Client: How does a helical binder grip a site where valines and glycines lie among charged side chains and polar loops? My target is the ApaG protein from Sediminitomix flava.

Target sequence: MYSSLCYQYYISTYTILANISEKNKNHQIENTISIKYSVETILTKLCNMVSAITNGVKVSVRAEYQPSYSDDKNQHHVFTYHIFIENNSEYTVQLLKRKWDISDSNGFQKVVAGEGVVGQQPTIEPGEGYQYVSGCNLRTNMGQMKGFYVMERMLDGHQFEVEIPAFNLIAPFKFN

Starting 63-residue minibinder: NERALRRRIEELMRELERSGMSPSQKERLQKAREKLKSANFADMQIIRAILIAMFQERGIDVP

Consultant: It has to fit greasy surfaces together while compensating polar groups for the water they lose. Every structure and outcome here is computed, not measured.

Client: Binder Glu17, on helix 1, has no stable target contact, and Ala32, on helix 2, grazes target Tyr69. How would E17Q+A32L fare?

Consultant: Likely on par with the start, which remains the baseline. Leu32 rests against that tyrosine, but binder Arg48 leaves target Val118, so gains and losses may cancel.

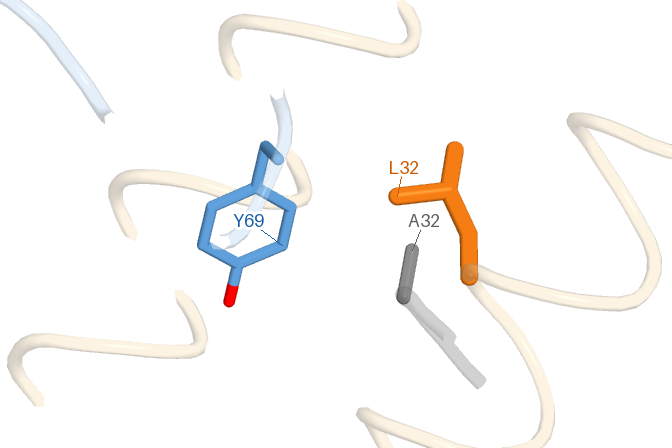
Binder mutation A32L beside target Tyr69, with the old side chain gray, the new one orange and target residues blue. These views use one predicted model apiece and draw its polar contacts as dashes; a bond that most other predictions lack is treated as absent in the text.

Client: Binder Ala53, on helix 3, lies against target Gly135 and Cys136. Should I prioritize A53E?

Consultant: No, predicted binding falls sharply. Glu53 hydrogen-bonds to the backbone of target Asn137, but binder Ala49 loses target Val133. A long, charged side chain probably fits poorly where the helix runs so close to a strand.

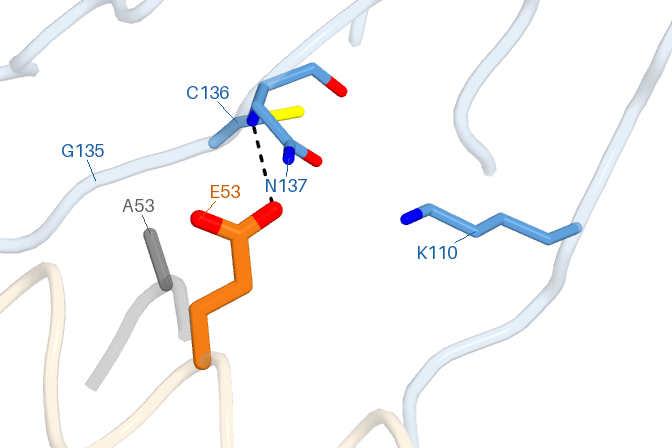
A53E with target Lys110, Gly135, Cys136 and Asn137.

Client: On binder helix 3, Arg48 touches target Val118 and Glu57 hydrogen-bonds to target Asn137. What is the impact of R48K+E57R?

Consultant: Predicted binding strength is about the same. Lys48 only brushes the valine, and Arg57 sits near the like charge of target Arg139. The binder shifts, and new hydrogen bonds from helix 2 to target Tyr69 and Asp71 may compensate.

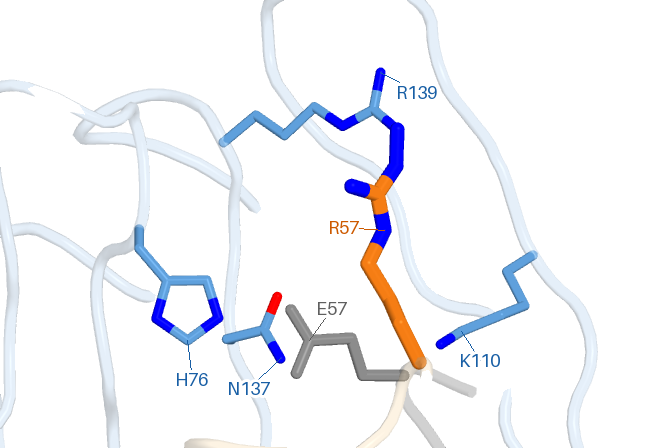
E57R with target His76, Lys110, Asn137 and Arg139.

Client: Binder Ile50, on helix 3, leans on target Tyr69. How would you classify I50W?

Consultant: Strongly affinity-reducing, by prediction. Trp50 keeps the tyrosine and adds target Val78, so the contacts don't explain the drop. Its bulky double ring may be hard to accommodate.

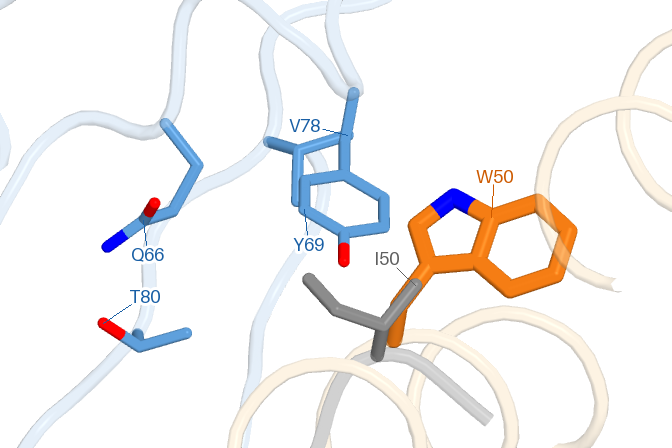
I50W with target Gln66, Tyr69, Val78 and Thr80.

Client: Binder Lys31, on helix 2, hydrogen-bonds to the backbone of target Ser68. Weaker or stronger with K31E?

Consultant: Weaker, as modelled. Glu31 hardly reaches the serine. Lysine can donate a hydrogen bond to a backbone carbonyl and glutamate cannot, which likely accounts for the loss.

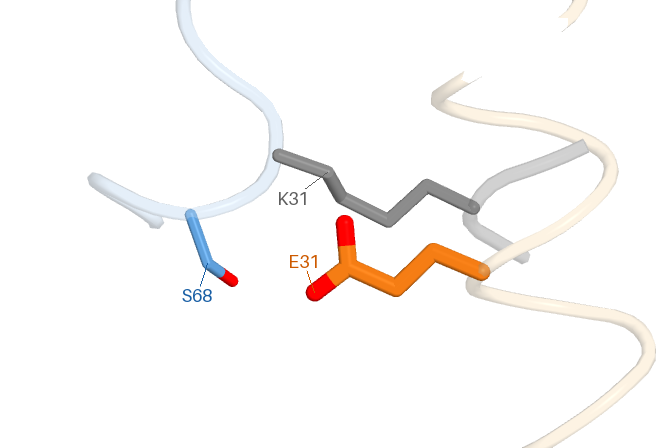
K31E with target Ser68.

Client: Binder Lys35, on helix 2, meets target Tyr69, while Ala49, on helix 3, meets target Val133 and Ser134. How would K35I+A49L change the interaction?

Consultant: It is expected to weaken it greatly. This mutant has no reliable bound arrangement. Leucine may be too large for the space against the strand, although either mutation could be responsible.

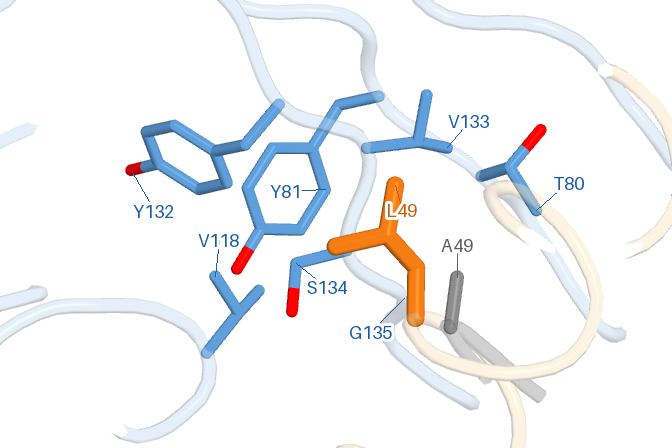
A49L laid onto the earlier design's pose, with target residues including Thr80, Val133, Ser134 and Gly135.

Client: Back at binder Ile50, against target Tyr69, how would a mutant carrying I50Y fare?

Consultant: Likely level with the baseline, still the starting design. Like tryptophan, Tyr50 contacts target Tyr69 and Val78. The position seems to tolerate a single ring without profiting from it.

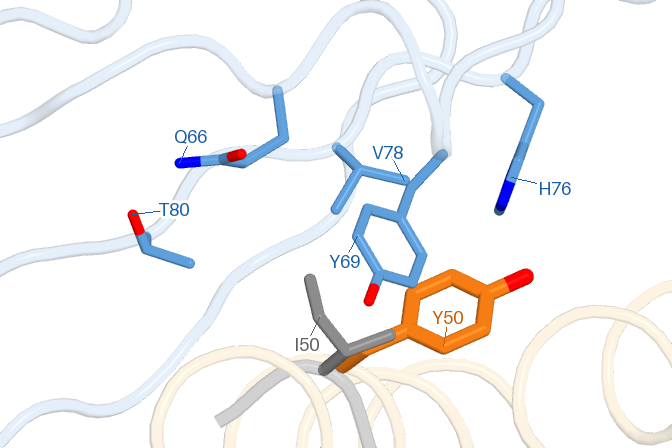
I50Y with target Gln66, Tyr69, His76, Val78 and Thr80.

Client: Binder Arg8, on helix 1, just skims target Gly119. Should I prioritize R8M?

Consultant: Yes, predicted binding rises, and this becomes the baseline. Met8 only grazes target Val118, but the binder repositions. Its Ser24 hydrogen-bonds to target Asp71 and its Arg28 to the backbone of target Tyr69, while its Lys35 and Ile52 lose their packing. An earlier mutant gains those same bonds without benefit, so they are at most a partial explanation.

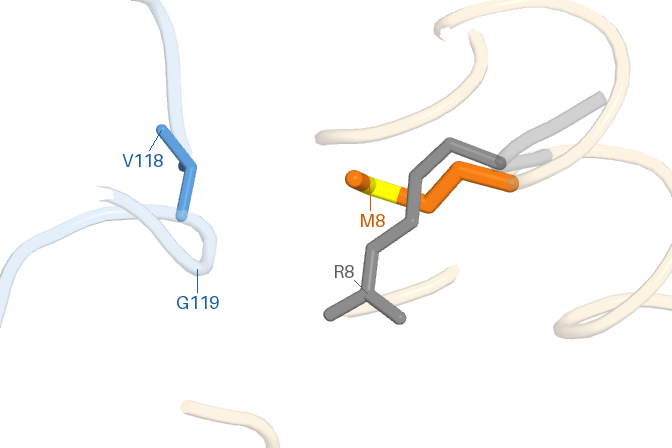
R8M with target Val118 and Gly119.

Client: Binder Gln56, on helix 3, now hydrogen-bonds to the backbone of target Gly135 and Asn137, and binder Ile50 still touches target Tyr69. What does I50M+Q56D do?

Consultant: Computed binding strength decreases steeply. Met50 keeps the tyrosine and Asp56 forms a salt bridge with target Arg98, but the pose moves. The glutamine's backbone bonds disappear, along with the newly gained bonds from helix 2, which plausibly outweighs the bridge.

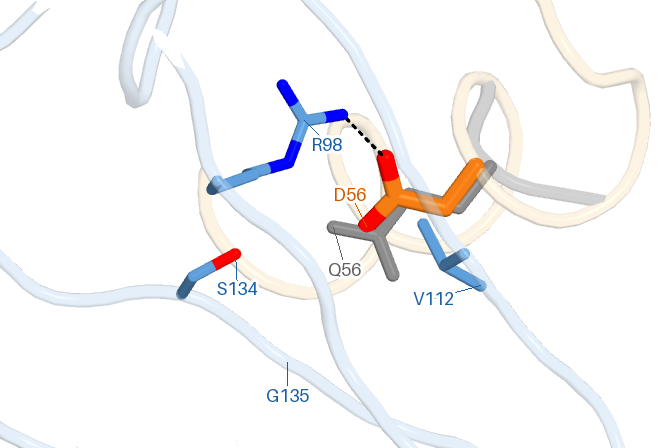
Q56D, with the old binder laid onto the new pose, near target Arg98, Val112, Ser134 and Gly135.

Client: Binder Arg28, on helix 2, lies along target Tyr69 and Ser70, bonding to the tyrosine's backbone. Is R28D enhancing, reducing or neutral?

Consultant: It is predicted to reduce affinity greatly. Asp28 retains tyrosine packing and hydrogen-bonds to target His76, but the backbone bond goes, and binder Ser24 releases target Asp71. A short acid probably suits this aspartate-bearing loop poorly.

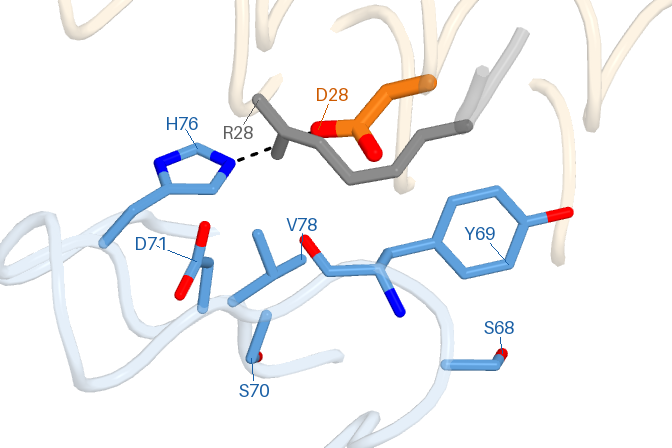
R28D with target Ser68, Tyr69, Ser70, Asp71 and His76.

Client: Binder Ala32 brushes target Tyr69, and binder Glu57 rests on target His76 and Asn137. Weaker or stronger with A32W+E57L?

Consultant: Much weaker in the prediction, with no dependable pose to inspect. Tryptophan might crowd the loop, and leucine might be ill matched to polar neighbors, but their effects can't be separated.

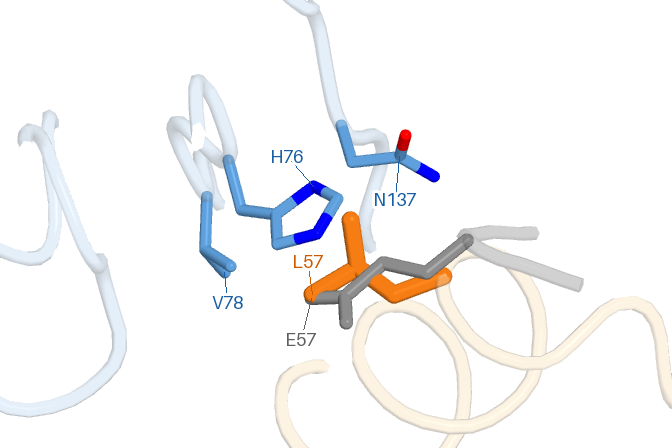
E57L with target His76, Val78 and Asn137.

Client: Binder Ala53 nestles against target Val78, Gly135 and Cys136, while binder Gln56 bonds to the adjacent target backbone. How would A53Y+Q56R alter binding?

Consultant: The expected weakening is large, and the binder's placement becomes uncertain. Together with A53E, this suggests little room at position 53, though the arginine may contribute.

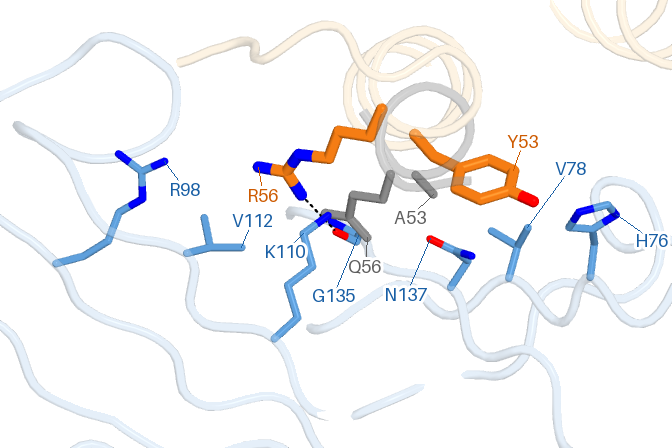
A53Y+Q56R with target residues including Val78, Arg98, Gly135 and Asn137.

Client: Binder Gln56 holds that backbone, and Pro63, ending the binder's tail loop, lightly touches target Arg98, Val118 and Gly119. How would Q56Y+P63W compare?

Consultant: Likely worse than the baseline. Tyr56 contacts target Ile102, Lys110, Cys136 and Asn137. Binder Trp63 covers target Val118 and Gly119 and bonds through its own backbone to target Arg98. The added packing may not repay the glutamine's lost hydrogen bonds.

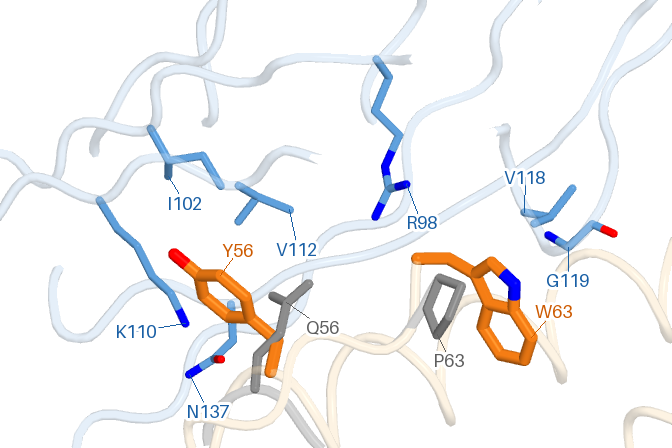
Q56Y+P63W with target residues including Arg98, Ile102, Lys110, Val118 and Asn137.

Client: Binder Leu16, on helix 1, makes no lasting target contact, and Pro63 has only those light touches. Does L16F+P63Q deserve priority?

Consultant: Yes, modelled binding rises, and both mutations join R8M in the baseline. Gln63 contacts target Val118, hydrogen-bonds to the backbone of target Gly119, and uses its own backbone to bond to target Arg98. Binder Glu57 also regains its bond to target Asn137. A better-anchored tail is a plausible cause, though binder Phe16, still off the interface, could help indirectly.

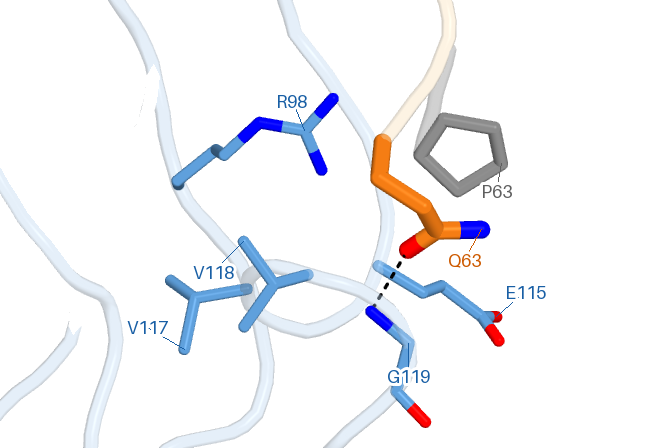
P63Q with target Arg98, Glu115, Val117, Val118 and Gly119.

Client: Binder Gln56 and Glu57 both hydrogen-bond to the target strand around Asn137. What effect has Q56H+E57F?

Consultant: Predicted binding strength decreases. Neither new ring keeps steady contact with the target, and binder Gln45 leaves target Val133. Flexible polar side chains seem better able to reach this strand's bonding groups.

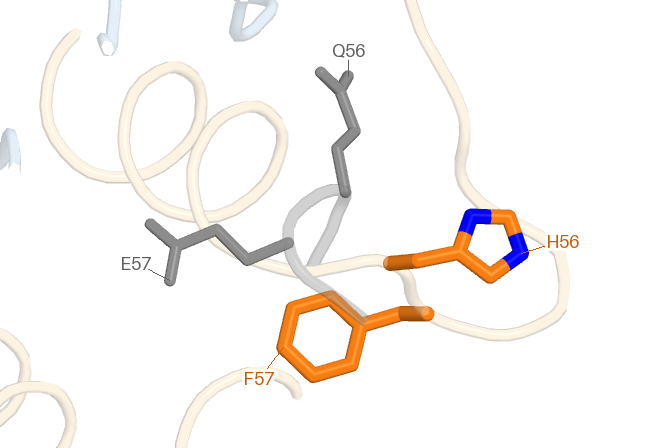
Q56H+E57F, with the old binder laid onto the new pose and no target residue near enough to draw.

Client: Asp61, in the binder's tail, forms a salt bridge with target Lys110 and touches target Val112. How do you classify D61Y?

Consultant: Neutral for predicted affinity, so Asp61 stays. Tyr61 lies against both target residues, and that packing may substitute for the charge pair.

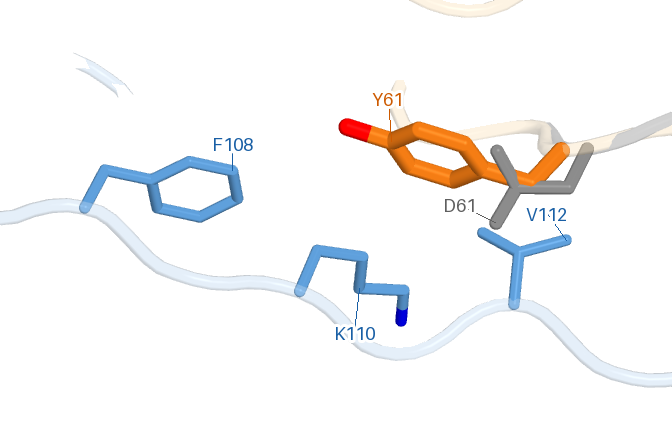
D61Y with target Phe108, Lys110 and Val112.

Client: Binder Arg28 bonds to the backbone of target Tyr69, and binder Glu57 engages target His76 and Asn137. Is R28Q+E57R weaker or stronger?

Consultant: Weaker, as computed. Gln28 touches the tyrosine without the hydrogen bond, and Arg57 finds no stable partner. Since E57R is tolerated alongside R48K, suspicion leans toward R28Q, but that comparison involves a different baseline.

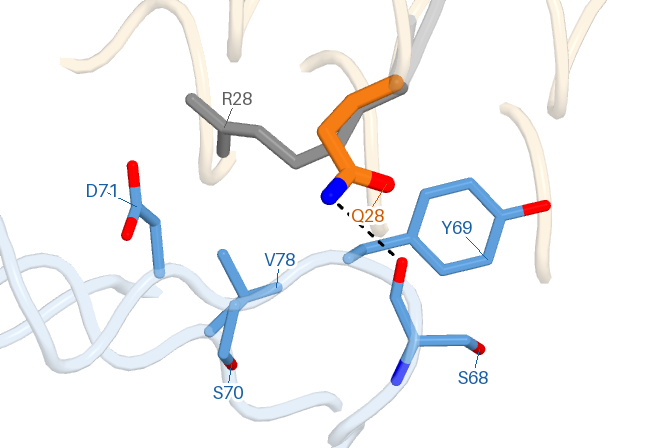
R28Q with target Ser68, Tyr69, Ser70, Asp71 and Val78.

Client: Neither binder Met8, on helix 1, nor Met54, on helix 3, now contacts the target consistently. How would M8R+M54L change the interaction?

Consultant: It is predicted to strengthen it, making this the baseline. The restored Arg8 has no steady contact, and Leu54 merely grazes target Tyr69. Elsewhere, the backbone of binder Ala53 bonds to target Asn137, and binder Gln63 bonds to the backbone of target Glu115 and Val118. The benefit may come from subtly better seating, and neither mutation can take sole credit.

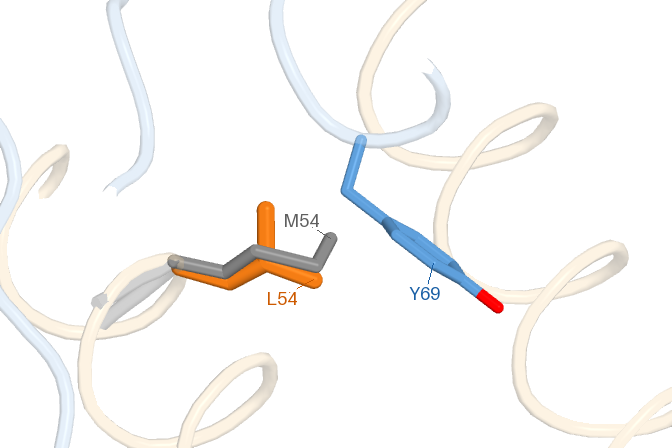
M54L with target Tyr69.

Client: Which design is best overall?

Consultant: That one, with far better predicted binding than the start. It carries L16F+M54L+P63Q, with position 8 back to arginine.

Final sequence: NERALRRRIEELMREFERSGMSPSQKERLQKAREKLKSANFADMQIIRAILIALFQERGIDVQ

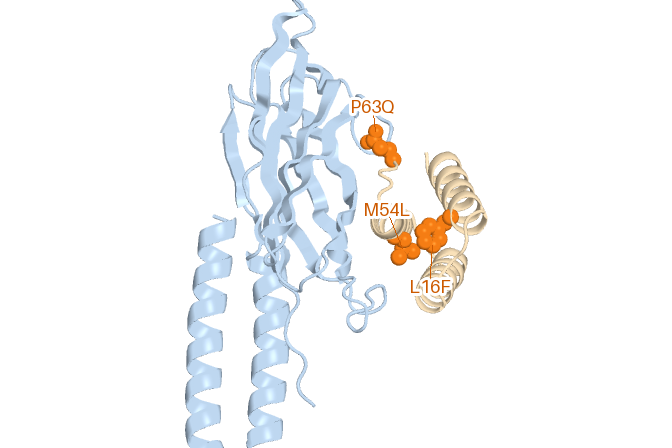
The whole final complex, with the target pale blue, the binder pale orange and side chains that differ from the start as orange spheres.

Client: What does this target want from a binder?

Consultant: The predictions favor small side chains where helix 3 crosses the target's strands: binder Ala49 over target Thr80, Val133 and Ser134, and binder Ala53 over target Val78, Gly135 and Cys136. Beside them, binder position 50 takes isoleucine or tyrosine against target Tyr69.

Around that center, they favor hydrogen bonding, often to backbone. Binder Ser24, Arg28 and Lys31 hold the target loop from Ser68 to Asp71. Binder Gln56 and Glu57 hold the strand around target Asn137, and binder Gln63 ties the tail to target Arg98 and the loop around target Val118. Binder position 61 accepts either aspartate or tyrosine. Binder Phe16 and Leu54 are worth keeping, though their individual contributions are unknown.

The predictions argue against acids at binder positions 28, 31 and 53, and against tryptophan at 50. Less certainly, because the evidence comes from paired mutations, they disfavor bulk at 49 and 53 and trading Gln56's backbone bonds for a salt bridge or extra packing.